# Side-chain replacements in a minibinder against a DUF302 domain-containing protein

A tryptophan on a strand of the target, a DUF302 domain-containing protein, distinguishes this site: side chains from both the first and second helices of a 94-residue minibinder gather around its ring.

Target sequence: MTELSALLPNVVTTTPQHHLKVTSSYGFEETLHRLRQSISAADLWVIHEIDPQALLRKGGYAIPPLRQILWFHPRLMARLLLTDPGVVPEAPLKFVVFAAASGVTVTAFNPMLVFSPYPDLAMFASELFDITNRMLLTVSAADEVLR

Starting binder sequence: SDGLPSPEEMFEEVKAIRREMRRLFANDDDDVAWLEGRIIASFWDLMIAYAAYVVDRERGTGGEIRRALRELQRAMRRVRRQLRELRDELRRRQ

Computed backbone of the complex, before any changes:
Amino acid sequence: MTELSALLPNVVTTTPQHHLKVTSSYGFEETLHRLRQSISAADLWVIHEIDPQALLRKGGYAIPPLRQILWFHPRLMARLLLTDPGVVPEAPLKFVVFAAASGVTVTAFNPMLVFSPYPDLAMFASELFDITNRMLLTVSAADEVLR
Amino acid sequence: SDGLPSPEEMFEEVKAIRREMRRLFANDDDDVAWLEGRIIASFWDLMIAYAAYVVDRERGTGGEIRRALRELQRAMRRVRRQLRELRDELRRRQ
């Protein structure tokens, strides 16, 4: 086992390069609200939300607030199917909102990296990156650069 | 027309199903979470079936289009049935 493997469980603040991450200017619930609104404003659907904090609490574990918002749309699904049905497992996309001690963060997969194994989806990935970035900027400080 | 519903007509039905799903999911009853989980999975399958119909209307043979329509209609019936089950369960728990 490499040194990196031994460290992964302990490094919560490290953001892998294939993630987009911002610190929210808002509290946990307001961040969720703004993200839901930005998804709707992009003519996209919230498919489902997952509340791991609530699930873990029922099992006797305490964690800070954590929410996953899954989003997509049938028109995006059609574009995936037109290109390669084998890509469908990469959907839906999501935001992970976490209330850490240092503040509320929002993390998303970077569509440019998620779809990088599929060259015929390069334009689709770029469009999703732009949409994802715009939604994240609704909750982040102005001028934050997403990479 | 070829007597088959257009993608736009089918999309209106999918949207209606989604609206009912969102209405019924606006509850605070944890005892129905298992039903909601089943409905979400079936709704995802419905989205895939709709997208497949759209693709086959654009590029498919007549047989492929009719097969995709049958699968789409089956997926819609499944979600609608599950939404009726959820509605009935919510009424029983009042």
């Amino acid at each position: 086992m490499t040194e990196l493997s031994a460290l992964l469980p302990n490094v919560v603040t490290t953001t892998p390069q294939h993630h987009l991450k911002v610190t929210s200017s808002y509290g946990f619930e307001e961040t969720l609200h703004r993200l839901r609104q930005s998804i709707s404003a992009a003519d996209l659907w919230v498919i489902h939300e997952i509340d791991p904090q609530a699930l873990l609490r029922k099992g006797g574990y305490a964690i800070p607030p954590l929410r996953q918002i899954l989003w997509f749309h049938p028109r995006l699904m059609a574009r995936l199917l037109l290109t390669d049905p084998g890509v469908v497992p990469e959907a839906p996309l999501k935001f992970v909102v976490f209330a850490a001690a240092s503040g509320v963060t929002v993390t998303a997969f970077n569509p440019m990296l998620v779809f990088s194994p599929y060259p015929d989806l390069a334009m689709f990935a770029s469009e999703l990156f732009d949409i994802t970035n715009r939604m994240l900027l609704t909750v982040s400080a102005a001028d934050e650069v997403l990479r | 027309s070829d007597g088959l519903p257009s993608p736009e007509e089918m999309f209106e039905e999918v949207k209606a199903i989604r609206r009912e799903m969102r209405r019924l999911f606006a509850n605070d009853d944890d005892d129905v979470a298992w039903l909601e989980g089943r409905i979400i999975a079936s709704f995802w399958d419905l989205m895939i079936a709709y997208a497949a119909y759209v693709v086959d209307r654009e590029r498919g043979t007549g047989g492929e289009i009719r097969r995709a329509l049958r699968e789409l209609q089956r997926a819609m019936r499944r979600v609608r049935r599950q939404l009726r089950e959820l509605r009935d369960e919510l009424r029983r728990r009042q």

All structures and binding effects described here are computed rather than measured. Each mutant carries a replacement in the binder and is compared with its parent, the best design up to that point.

## W44L

Binder W44, on helix 2, lies against target I47, F72, M77, A91 and P92. Predicted affinity for W44L is severely compromised. Leucine keeps only P92, and although binder M47 now reaches target F72, the smaller side chain probably leaves this hydrophobic pocket underfilled.

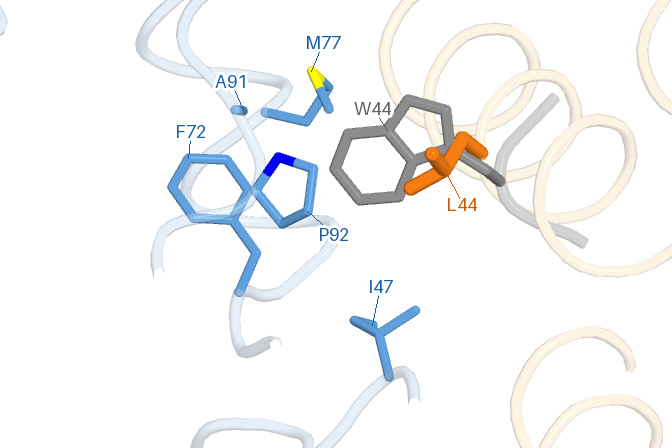
W44L, with the old side chain in gray, the new one in orange, and target I47, F72, M77, A91 and P92 in blue. Here and below, any dashes link polar atoms that lie close in one sampled model; only those that persist from model to model count as bonds in the text.

## V14I

On helix 1, binder V14 touches target W45. Variant V14I, modelled against the target, shows a large loss in affinity. Isoleucine still meets W45, so the contacts do not explain the loss, though there may be little room for an extra carbon.

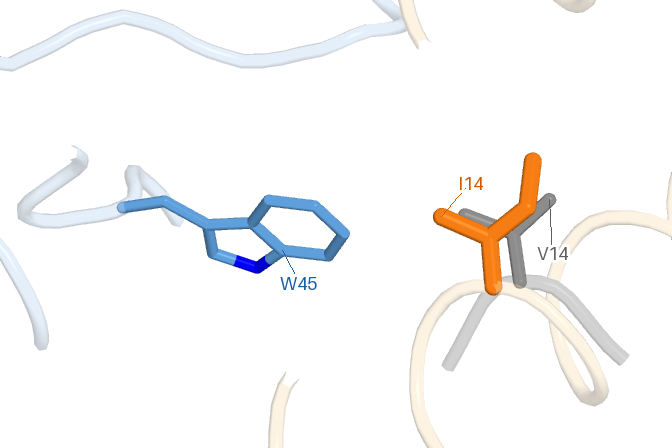
V14I beside target W45.

## A52L

Binder A52, on helix 2, only grazes target L81. The predicted interface for A52L is worse than the parent's. Leucine makes fuller contact with L81, which leaves the decline unexplained.

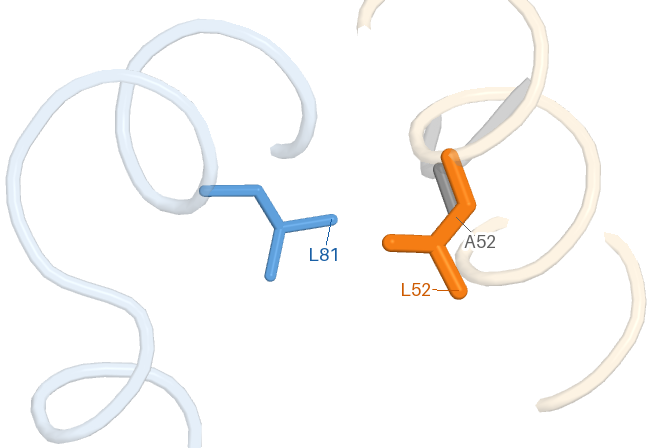
A52L beside target L81.

## I40A

Binder I40, on helix 2, rests against target H48. Set against the parent, the I40A variant is predicted to be a stronger binder and is carried forward. Alanine keeps the H48 contact, while binder D31 gains a salt bridge to target K58 and binder M47 meets target F72. The smaller side chain may let the helix settle more favorably.

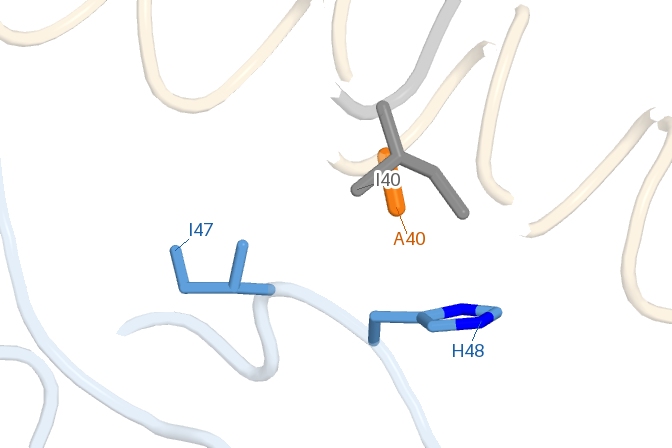
I40A with target I47 and H48.

## R18Y

Binder R18, on helix 1, lies against target W45. R18Y is expected to leave the binder holding the target more tightly, and it joins I40A in the parent. Tyrosine contacts both W45 and V46 and hydrogen-bonds to the V46 backbone, plausibly anchoring helix 1 to the strand. Elsewhere, binder R22 gains a salt bridge to target E49, while binder F25 draws back from target H48 and the D31 bridge to target K58 is lost.

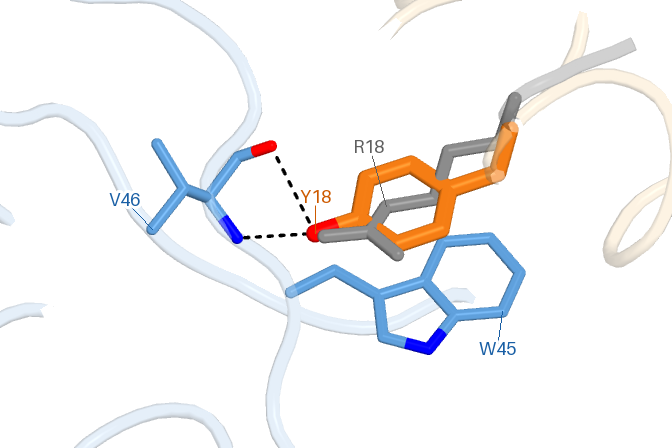
R18Y with target W45 and V46.

## K15T

Binder K15, on helix 1, also borders target W45. Predicted affinity for K15T is essentially unaltered, and lysine stays. Threonine preserves the contact, and a close approach of like charges, binder D30 and target D51, brings no evident net cost.

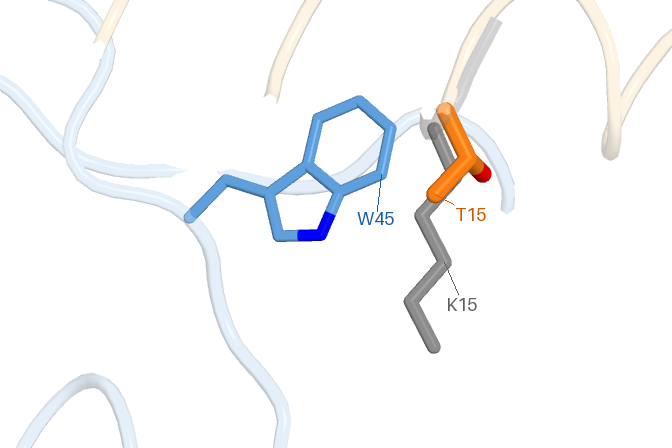
K15T beside target W45.

## K15R

Arginine now replaces the same lysine next to target W45. Variant K15R, modelled against the target, shows no appreciable change in affinity and is not retained. Like lysine and threonine, arginine touches W45, suggesting that this contact asks little of side-chain length or charge.

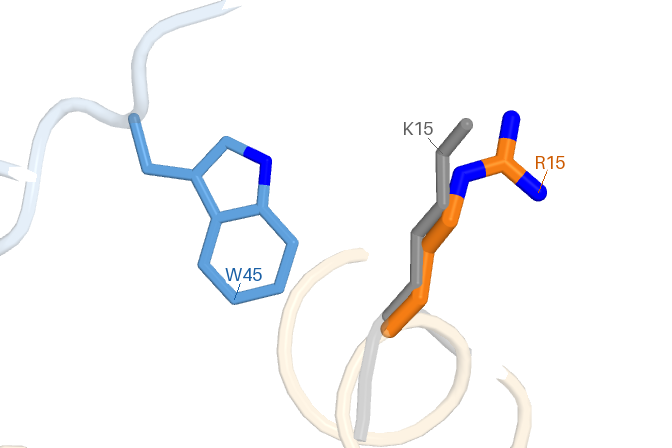
K15R beside target W45.

## V55W

Binder V55, on helix 2, sits against target L81 and L82. The computed interface for V55W is far worse than the parent's. Tryptophan still reaches both leucines, but binder R59 loses its contact with L82, perhaps because the bulky ring pushes this part of the helix away.

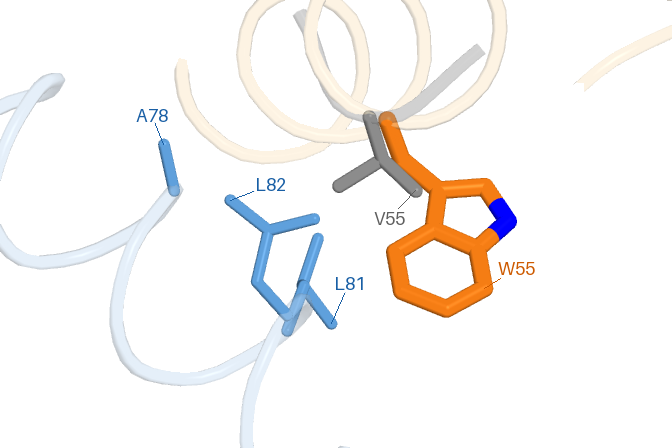
V55W with target A78, L81 and L82.

## G37T

Binder G37, on helix 2, makes marginal contact with target H48. Set against the parent, the G37T variant is predicted to be an equivalent binder, so glycine remains. Threonine adds a hydrogen bond to H48, which may only repay the cost of removing water from the polar groups.

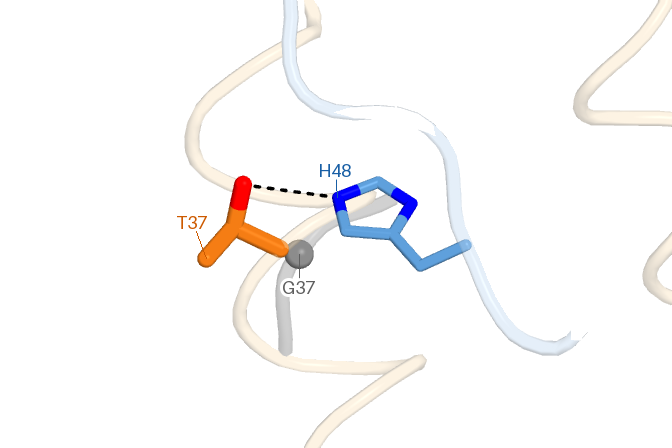
G37T beside target H48.

## A52W

Binder A52, at the fringe of target L81, now becomes tryptophan. A52W is expected to leave binding about as tight as before and is not adopted. The ring lies against target L81 and P85. Since tryptophan is tolerated where leucine is not, size alone cannot account for this position.

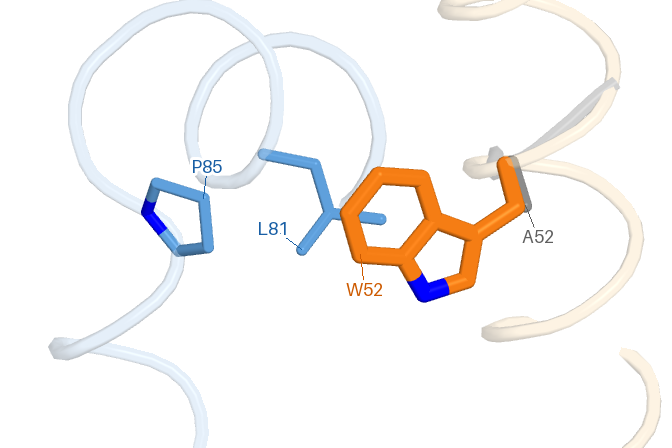
A52W with target L81 and P85.

## F11Y

On helix 1, binder F11 contacts target W45, H73, P74 and R75. Predicted affinity for F11Y is about the same, and phenylalanine stays. Tyrosine keeps these contacts and hydrogen-bonds to H73, while binder D30 comes to rest on target K58. The aromatic ring common to both residues probably does most of the work.

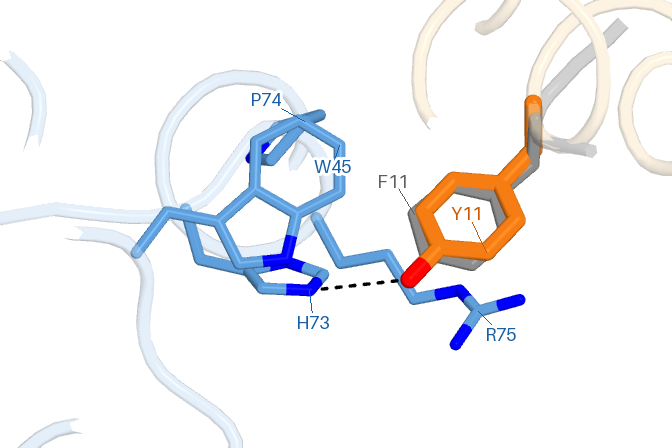
F11Y with target W45, H73, P74 and R75.

## E36R

Binder E36, on helix 2, scarcely reaches target H48. The computed interface for E36R is roughly equal to that of the parent, which stands. Arginine is just as peripheral, and binder R22 loses its salt bridge to target E49, suggesting that this pairing contributes little.

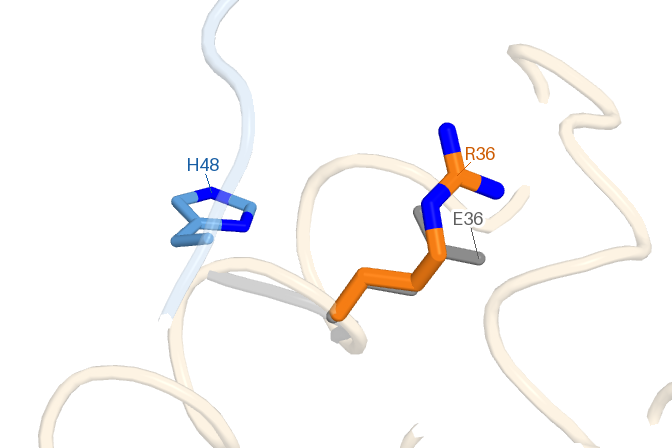
E36R near target H48.

## A51L

Binder A51, on helix 2, nestles against target M77, A78 and L81. Set against the parent, the A51L variant is predicted to be a much weaker binder. The complex cannot be modelled reliably, so the new contacts are unknown. Leucine may simply not fit where the binder and target helices approach closely.

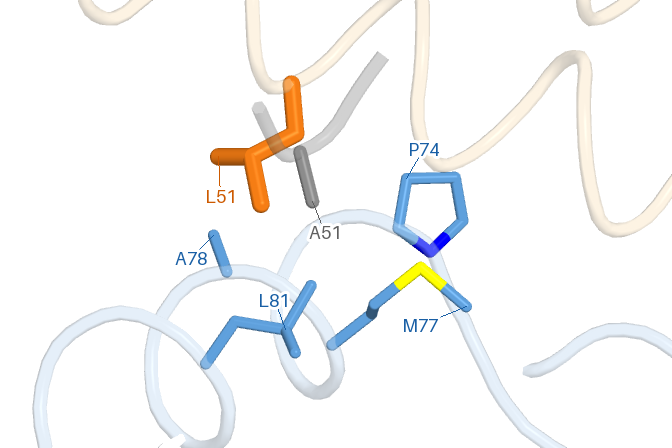
A51L with target P74, M77, A78 and L81.

## Y50W

Binder Y50, on helix 2, leans on target P74. Y50W is expected to tighten binding and enters the parent. Tryptophan covers R75 as well as P74, and binder E8 gains a salt bridge to target R75. The broader ring and the new charge pair may both contribute.

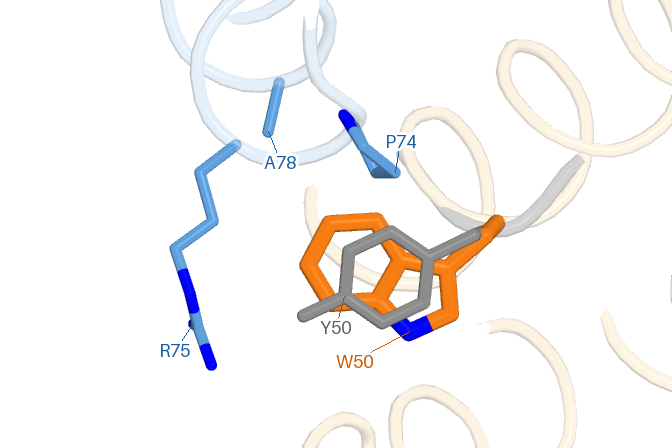
Y50W with target P74, R75 and A78.

## E36Q

Glutamine replaces binder E36, which still only brushes target H48. Predicted affinity for E36Q is effectively unaltered, and glutamate is kept. The contact remains marginal, which probably explains why negative, positive and neutral side chains fare alike here.

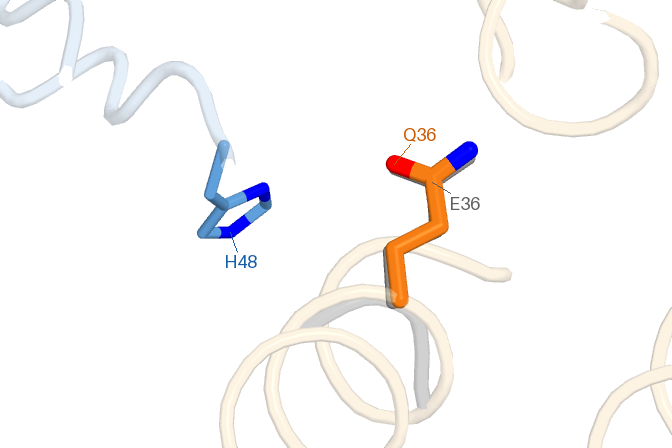
E36Q near target H48.

## F25Y

Binder F25, on helix 1, lightly touches target I47 and H48. Variant F25Y, modelled against the target, shows no clear change in affinity and is not carried forward. Tyrosine engages them no more closely, and its hydroxyl apparently finds no partner on the target.

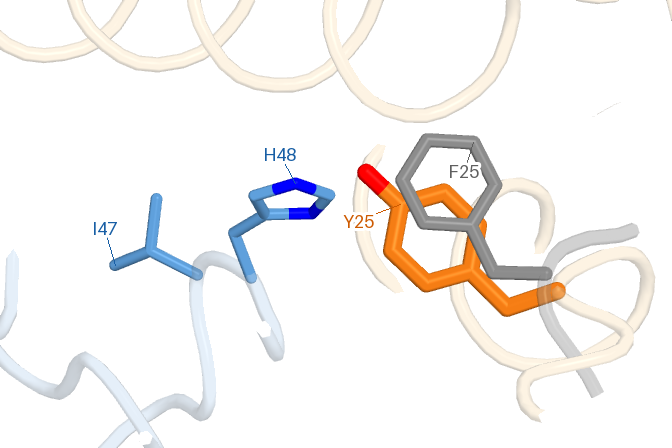
F25Y near target I47 and H48.

## I40A+R18Y+Y50W

The best design of the series is I40A+R18Y+Y50W. Its interface is modelled with confidence, and it is predicted to bind far better than the starting design.

Final binder sequence: SDGLPSPEEMFEEVKAIYREMRRLFANDDDDVAWLEGRIAASFWDLMIAWAAYVVDRERGTGGEIRRALRELQRAMRRVRRQLRELRDELRRRQ

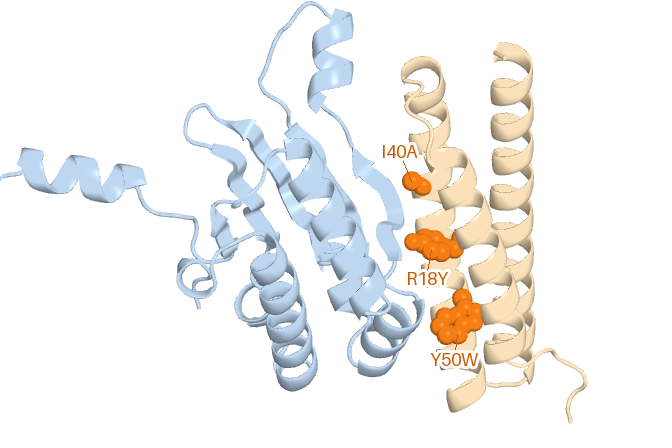
The final complex, with the target in pale blue, the binder in pale orange and the side chains changed by I40A+R18Y+Y50W as orange spheres.

## What the predictions favor

The predictions favor aromatic side chains at the main hydrophobic contacts. Binder W44 occupies the pocket of target F72, M77, A91 and P92, with binder M47 and I48 alongside. Binder W50 and F11 cover target P74 and R75, and tyrosine serves equally well at position 11. Binder Y18 joins F11, V14 and F43 around target W45 and hydrogen-bonds to the backbone of target V46.

Between these anchors, compact binder residues are preferred: alanine at 40 and 51, and valine at 14 and 55. The replacements most to be avoided are W44L, V14I, A51L and V55W, followed by A52L. Binder positions 15, 25, 36 and 37 tolerate the alternatives tried, and an added contact or hydrogen bond does not by itself ensure better predicted binding.